# A helical minibinder against an RpiR-type domain

The target is an HTH rpiR-type domain-containing protein from Bacillota, possibly a single domain of it: MIMDKLNMMINYSDESSTKYNISKFIKNNINEIPNMTITQLAALCYTSKGQISKYVQSLGYETMQDFKLDCIEYIESIPRNNKASYSITKNIKAQYESFTNDIIYSLQYTLKAIDTKLLKKLIEDLHYSNRVFIYAHGHARTLCTYIQNELSVKLKEVIICDVDFMKSYHFEEMDLLLLISVDGNTFYFERDIVHSILEKNVNTWLISCNQQLKFPKNFLYVPTPNKQYSDYILRHVIDYILRY

The starting design is a 94-residue minibinder: SERRFRVLRIVYKMARIFRFRRRAGKSLREAIEMFVDDLKSAAERDDPKGAADFVSGYAGRDMTPDEAAAYLDSLDYEEARELVDALLELYDRN

The site combines helices and loops. Binder helix 1 lies across the target's nonpolar Pro34, Leu69 and Ile72, with the acidic Glu62, Asp66 and Glu76 nearby. Binder helix 2 meets the target around Asn35, Lys68, Thr63 and Met64.

All structures and binding effects here are computed estimates that await experimental confirmation. Each variant mutates the reference, meaning the best binder so far, which stays in place unless the variant improves on it.

## Helix 1 and the nonpolar patch

The first variant combines Tyr12→Val and Asp37→Leu. Binder Tyr12 rests against target Leu69, while Asp37, on helix 2, grazes target Thr37. Predicted affinity roughly matches that of the reference, and neither mutation is kept. Val12 has no persistent partner, whereas Leu37 settles against Thr37. The changes may offset each other, or both may matter little.

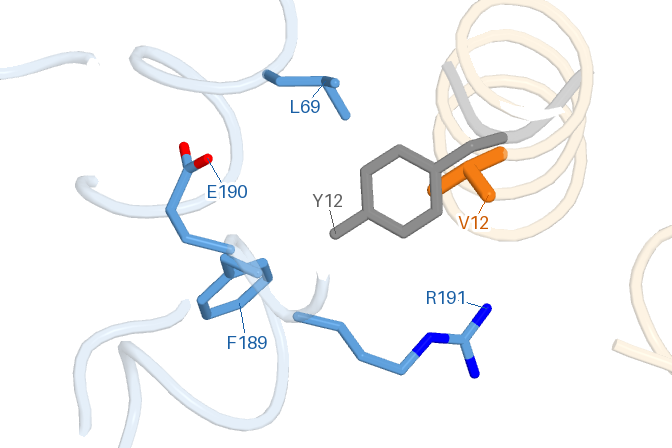
Tyr12→Val near target Leu69, Phe189 and Glu190, with the old side chain gray, the new one orange and target residues blue. Here and below, any dashes link polar atoms that lie close in one sampled model; some don't hold up in repeat predictions, and the text doesn't count them.

Phe20→Tyr comes with Leu87→Ala. Binder Phe20 covers target Pro34, Ile72, Ile75 and Glu76, while Leu87, on helix 5, has no regular contact. The pair improves predicted affinity and becomes the reference. Tyr20 keeps the same partners, Ala87 stays off the interface, and binder Met14 now meets target Gln65. A ring with a polar tip plausibly suits a nonpolar patch with an acidic rim, although neither mutation can be credited alone.

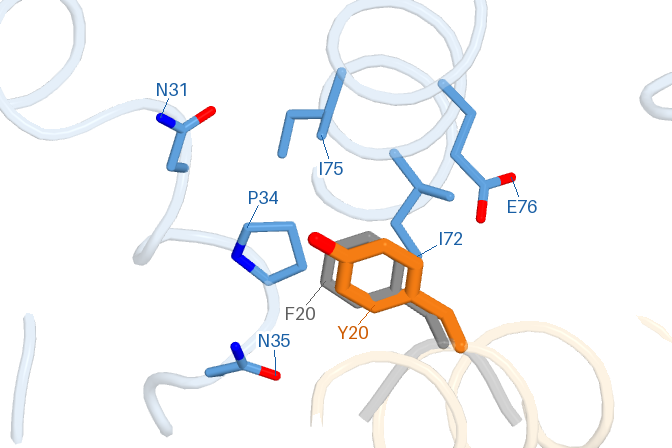
Phe20→Tyr among target Pro34, Ile72, Ile75 and Glu76.

## The target helix beginning at Met64

In the variant Met14→Ser with Asp46→His, the original methionine touches target Gln65. The aspartate lies against target Thr63 and Met64 and hydrogen-bonds to the Met64 backbone. Predicted binding is sharply down. Ser14 hydrogen-bonds to Gln65 and His46 to target Ser53, but the Met64 bond disappears, as does one from binder Arg16 to the backbone of target Phe189. Carboxylates suit the exposed NH groups at the start of a helix, and histidine is probably a poor substitute.

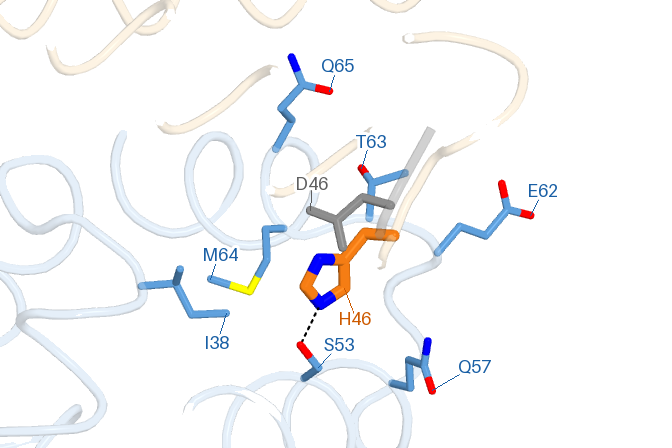
Asp46→His beside target Ser53, Thr63 and Met64.

Arg23→Ile with Asp46→Gly changes the same aspartate and an arginine that forms a salt bridge with target Glu76. Against the reference, the pair greatly lowers predicted affinity. Ile23 finds no lasting partner, and Gly46 only skims target Glu62 and Thr63. The missing polar contacts are the likely cause, and glycine may also loosen helix 2.

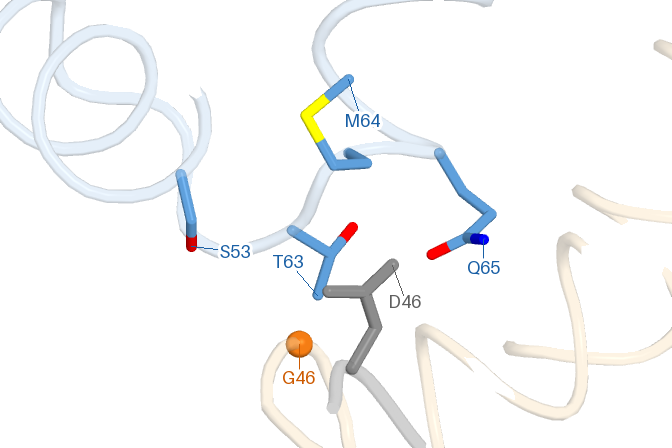
Asp46→Gly with target Thr63, Met64 and Gln65.

## The contact face of helix 1

Tyr20→Gln with Lys26→Leu replaces the ring over target Pro34, Ile72 and Ile75 and a loop lysine that leans on target Asn35. The computed effect on affinity is strongly detrimental. The binder cannot be placed reliably, so its new contacts are unknown. Glutamine may lack the broad nonpolar face that this patch needs.

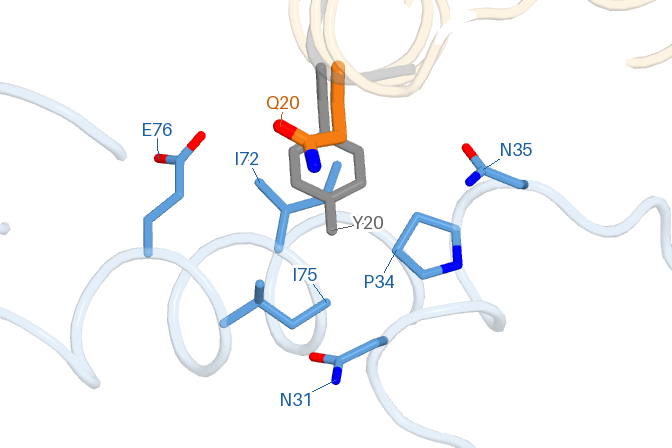
Tyr20→Gln with target Pro34, Ile72 and Ile75.

Tyr20→Arg with Asp38→Ser alters that ring again, along with the aspartate that pairs with target Lys68. The predicted outcome, compared with the reference, is a large loss of binding. No dependable arrangement of the complex emerges. Removal of the ring is a plausible cause shared with the previous variant, though serine also cannot supply the charge for a salt bridge.

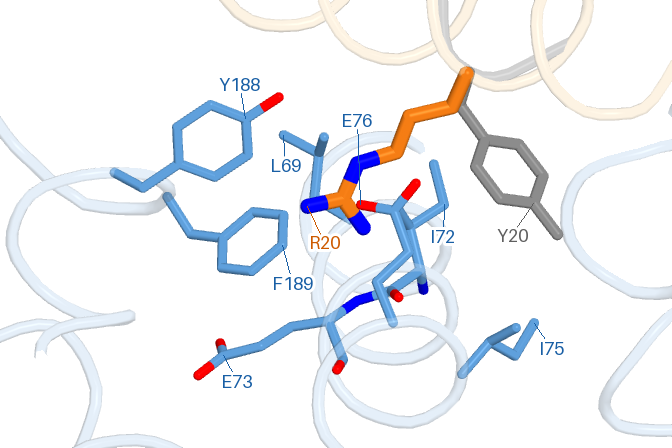
Tyr20→Arg, overlaid on the earlier design's pose, near target Ile72, Glu73 and Glu76.

Arg16→Asn accompanies Arg23→His. Binder Arg16 lies along target Leu69 and bonds to the backbone of target Phe189, while Arg23 pairs with target Glu76. Predicted affinity decreases relative to the reference. Asn16 scarcely reaches Leu69, and His23 makes no consistent contact, suggesting that arginine's length, and perhaps its charge, is useful here.

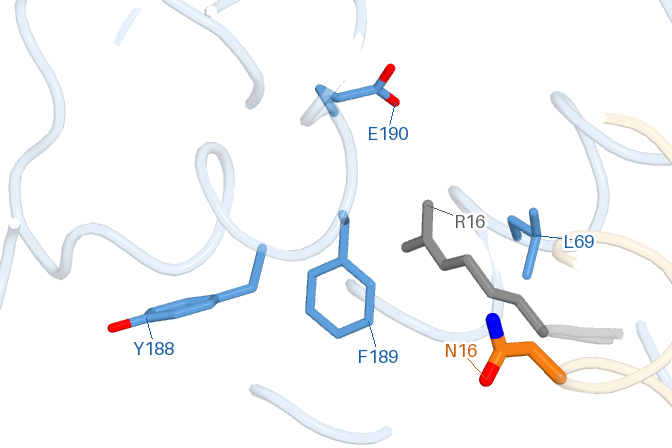
Arg16→Asn near target Leu69 and Phe189.

Arg16→Phe with Ile17→Phe changes the arginine over target Leu69 and its neighbor, which nestles among target Gln65, Lys68, Leu69 and Ile72. The pair is predicted to weaken affinity severely. The bound position becomes uncertain, leaving no contacts to interpret. Adjacent rigid rings may crowd the middle of the interface.

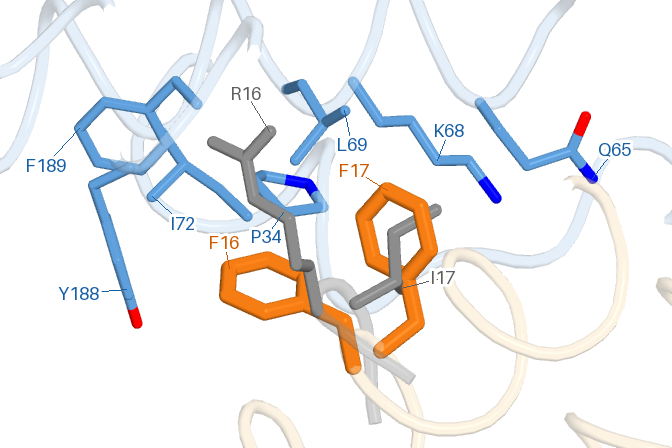
Arg16→Phe and Ile17→Phe with target Gln65, Lys68, Leu69 and Ile72.

Arg9→Glu with Met14→Tyr involves a salt bridge to target Glu62 and a contact with target Gln65, respectively. Modelled binding is far down. Glu9 disengages, probably repelled by Glu62, while Tyr14 still meets Gln65. Elsewhere, binder Ile17 leaves target Lys68 and Leu69, and binder Arg16 trades target Phe189 for Glu76. New contacts, including a bond from binder Tyr20 to the backbone of target Asn31, apparently fail to compensate.

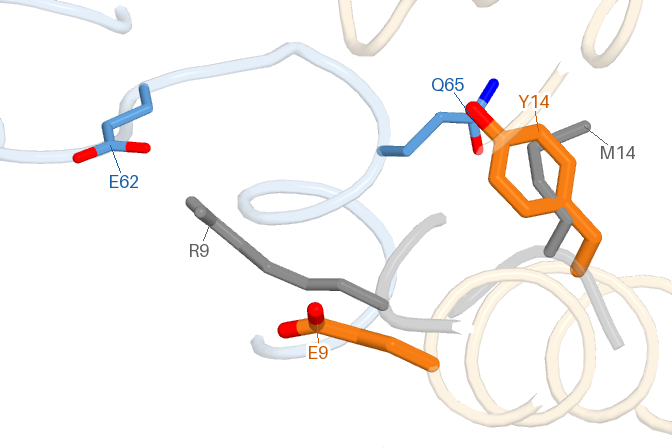
Arg9→Glu and Met14→Tyr with target Glu62 and Gln65.

Tyr12→Glu is paired with Leu28→Asp. In the current reference, binder Tyr12 only brushes target Phe189, Glu190 and Asp192, and Leu28 has no stable target partner. From this baseline, the pair raises predicted affinity and becomes the new reference. Glu12 sits near the like-charged Asp192, and Asp28 remains out of contact. These contacts do not explain the gain.

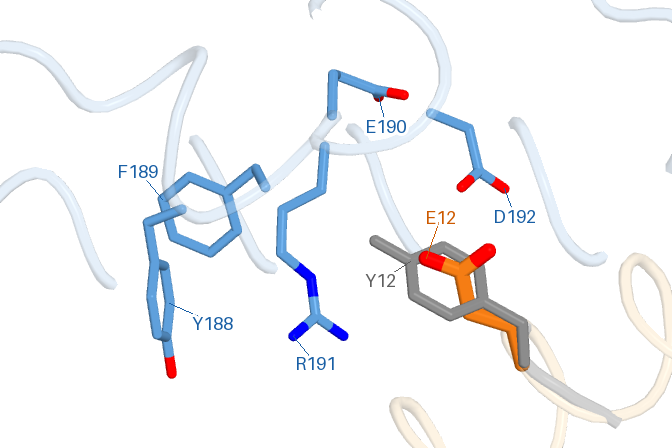
Tyr12→Glu beside target Phe189, Glu190 and Asp192.

Met14→Arg with Arg16→Pro replaces the methionine against target Gln65 and the arginine spanning target Leu69 and Phe189. The expected effect on affinity is highly detrimental. Arg14 and Pro16 still touch Gln65 and Leu69, and binder Tyr20 gains contacts with target Asn31 and Ile75, but binder Met34 loses the target loop from Asn35 to Thr37. Proline may distort helix 1 and shift the binder.

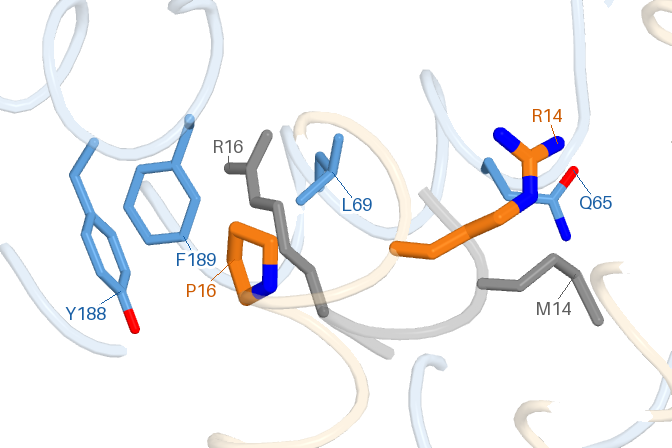
Met14→Arg and Arg16→Pro with target Gln65, Leu69 and Phe189.

## Helix 2 and the facing target loops

Arg9→Phe comes with Asp46→Val. Binder Arg9 now has only glancing contact with target Glu62, whereas Asp46 retains its bond to the backbone of target Met64. Compared with the reference, the computed outcome is a heavy loss of binding. Phe9 has no steady partner, and Val46 keeps only target Thr63. As with histidine and glycine, the missing backbone bond is a likely contributor.

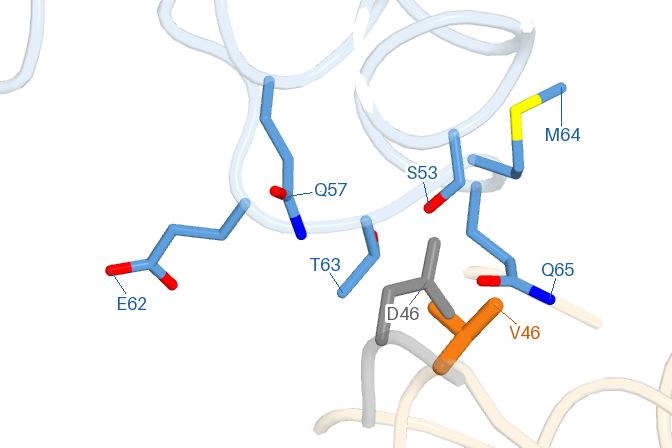
Asp46→Val near target Glu62, Thr63 and Met64.

Ala42→Arg with Asp46→Leu changes that aspartate and an alanine in light contact with target Gln65. Predicted affinity falls far below that of the reference. The complex has no trustworthy geometry. Leucine's side chain cannot accept a hydrogen bond, and arginine may be too bulky at position 42.

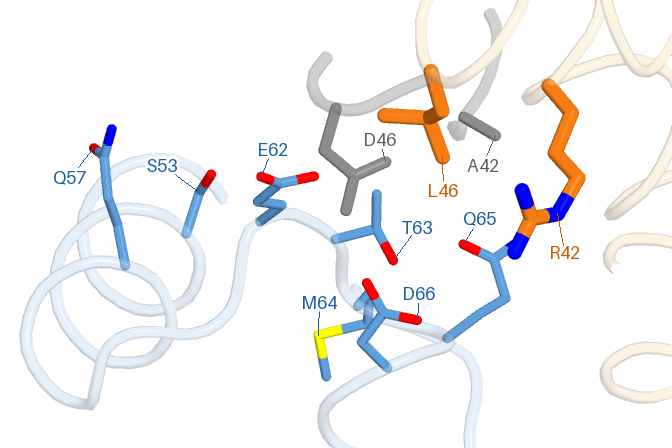
Ala42→Arg and Asp46→Leu with target Thr63, Met64 and Gln65.

Asp38→Pro with Asp47→Thr replaces the salt-bridge partner of target Lys68 and a loop residue that grazes target Thr63. The pair greatly weakens predicted affinity. The binder's placement is again unresolved. Proline removes the charge and probably disrupts helix 2, though a contribution from Thr47 cannot be excluded.

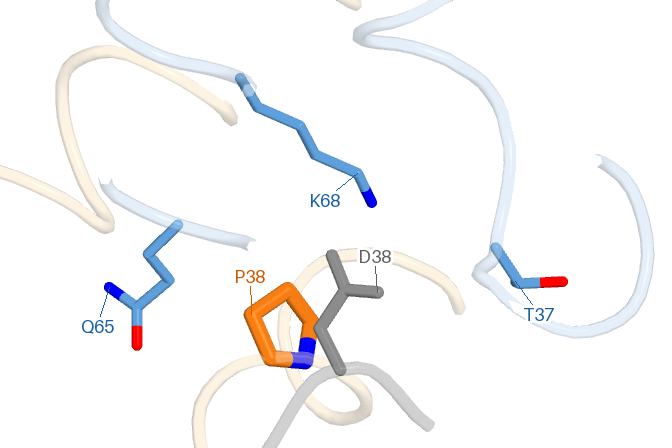
Asp38→Pro with target Thr37, Gln65 and Lys68.

Ala24→Ser and Ser41→Asp affect small residues that just reach target Asn35 and Ile38, respectively. Predicted binding is up, and this variant becomes the reference. Ser24 hydrogen-bonds to Asn35 and Asp41 fits against Ile38, although binder Ile17 loses target Ile72. Closer contact at these margins may explain the gain, but the share of each mutation is unknown.

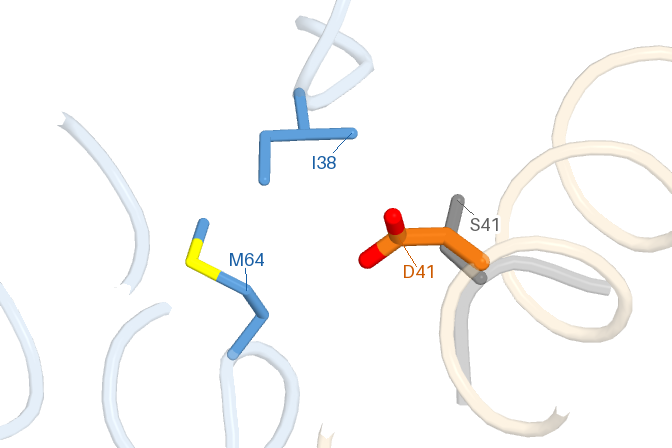
Ser41→Asp beside target Ile38 and Met64.

Arg21→Glu is combined with Asp41→Leu. Binder Arg21 hydrogen-bonds to the backbone of target Pro34 and Met36, close to the like-charged target Lys68, while Asp41 rests on target Ile38. Relative to the reference, the pair lowers predicted affinity steeply. Glu21 merely brushes target Pro34 and Asn35, and binder Met14 leaves target Gln65. Leu41 adds contact with target Met64, and binder Lys26 bonds to the Asn35 backbone. Glutamate cannot donate hydrogen bonds to backbone carbonyls, which probably outweighs any relief of repulsion.

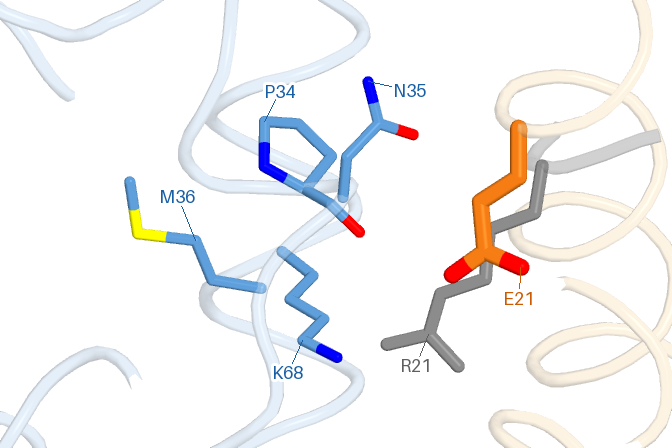
Arg21→Glu with target Pro34, Asn35, Met36 and Lys68.

## The interface as a whole

The best design carries Tyr12→Glu, Phe20→Tyr, Ala24→Ser, Leu28→Asp, Ser41→Asp and Leu87→Ala, and is predicted to bind far better than the start, with a confidently modelled interface.

Its sequence is: SERRFRVLRIVEKMARIFRYRRRSGKSDREAIEMFVDDLKDAAERDDPKGAADFVSGYAGRDMTPDEAAAYLDSLDYEEARELVDAALELYDRN

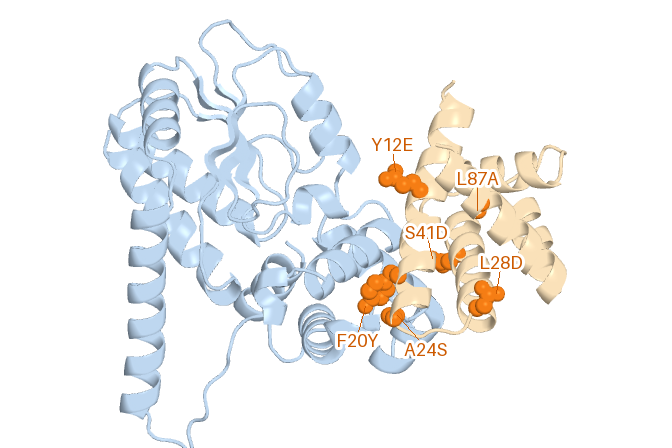
The final complex, with the target pale blue, the binder pale orange and side chains that differ from the start as orange spheres.

Because the mutations come in pairs, preferences at single positions remain inferences. On binder helix 1, the predictions favor an aromatic ring at position 20 over target Pro34 and Ile72, with isoleucine at 17 and methionine at 14 near target Gln65. They also favor arginines: at 16 along target Leu69, at 21 for the backbone of target Pro34 and Met36, and at 9 and 23 opposite target Glu62 and Glu76.

On binder helix 2, the best-supported preference is Asp46 at the backbone of target Met64, since every variant replacing it is predicted to bind far worse. Binder Asp38 opposite target Lys68 is also favored, as are the small polar residues Ser24 and Asp41 taken together. Binder position 12 appears tolerant. The predictions disfavor proline in either contact helix, paired aromatic rings at 16 and 17, charge reversal at 9 or 21, and nonpolar replacements for side chains that hydrogen-bond to the target's backbone.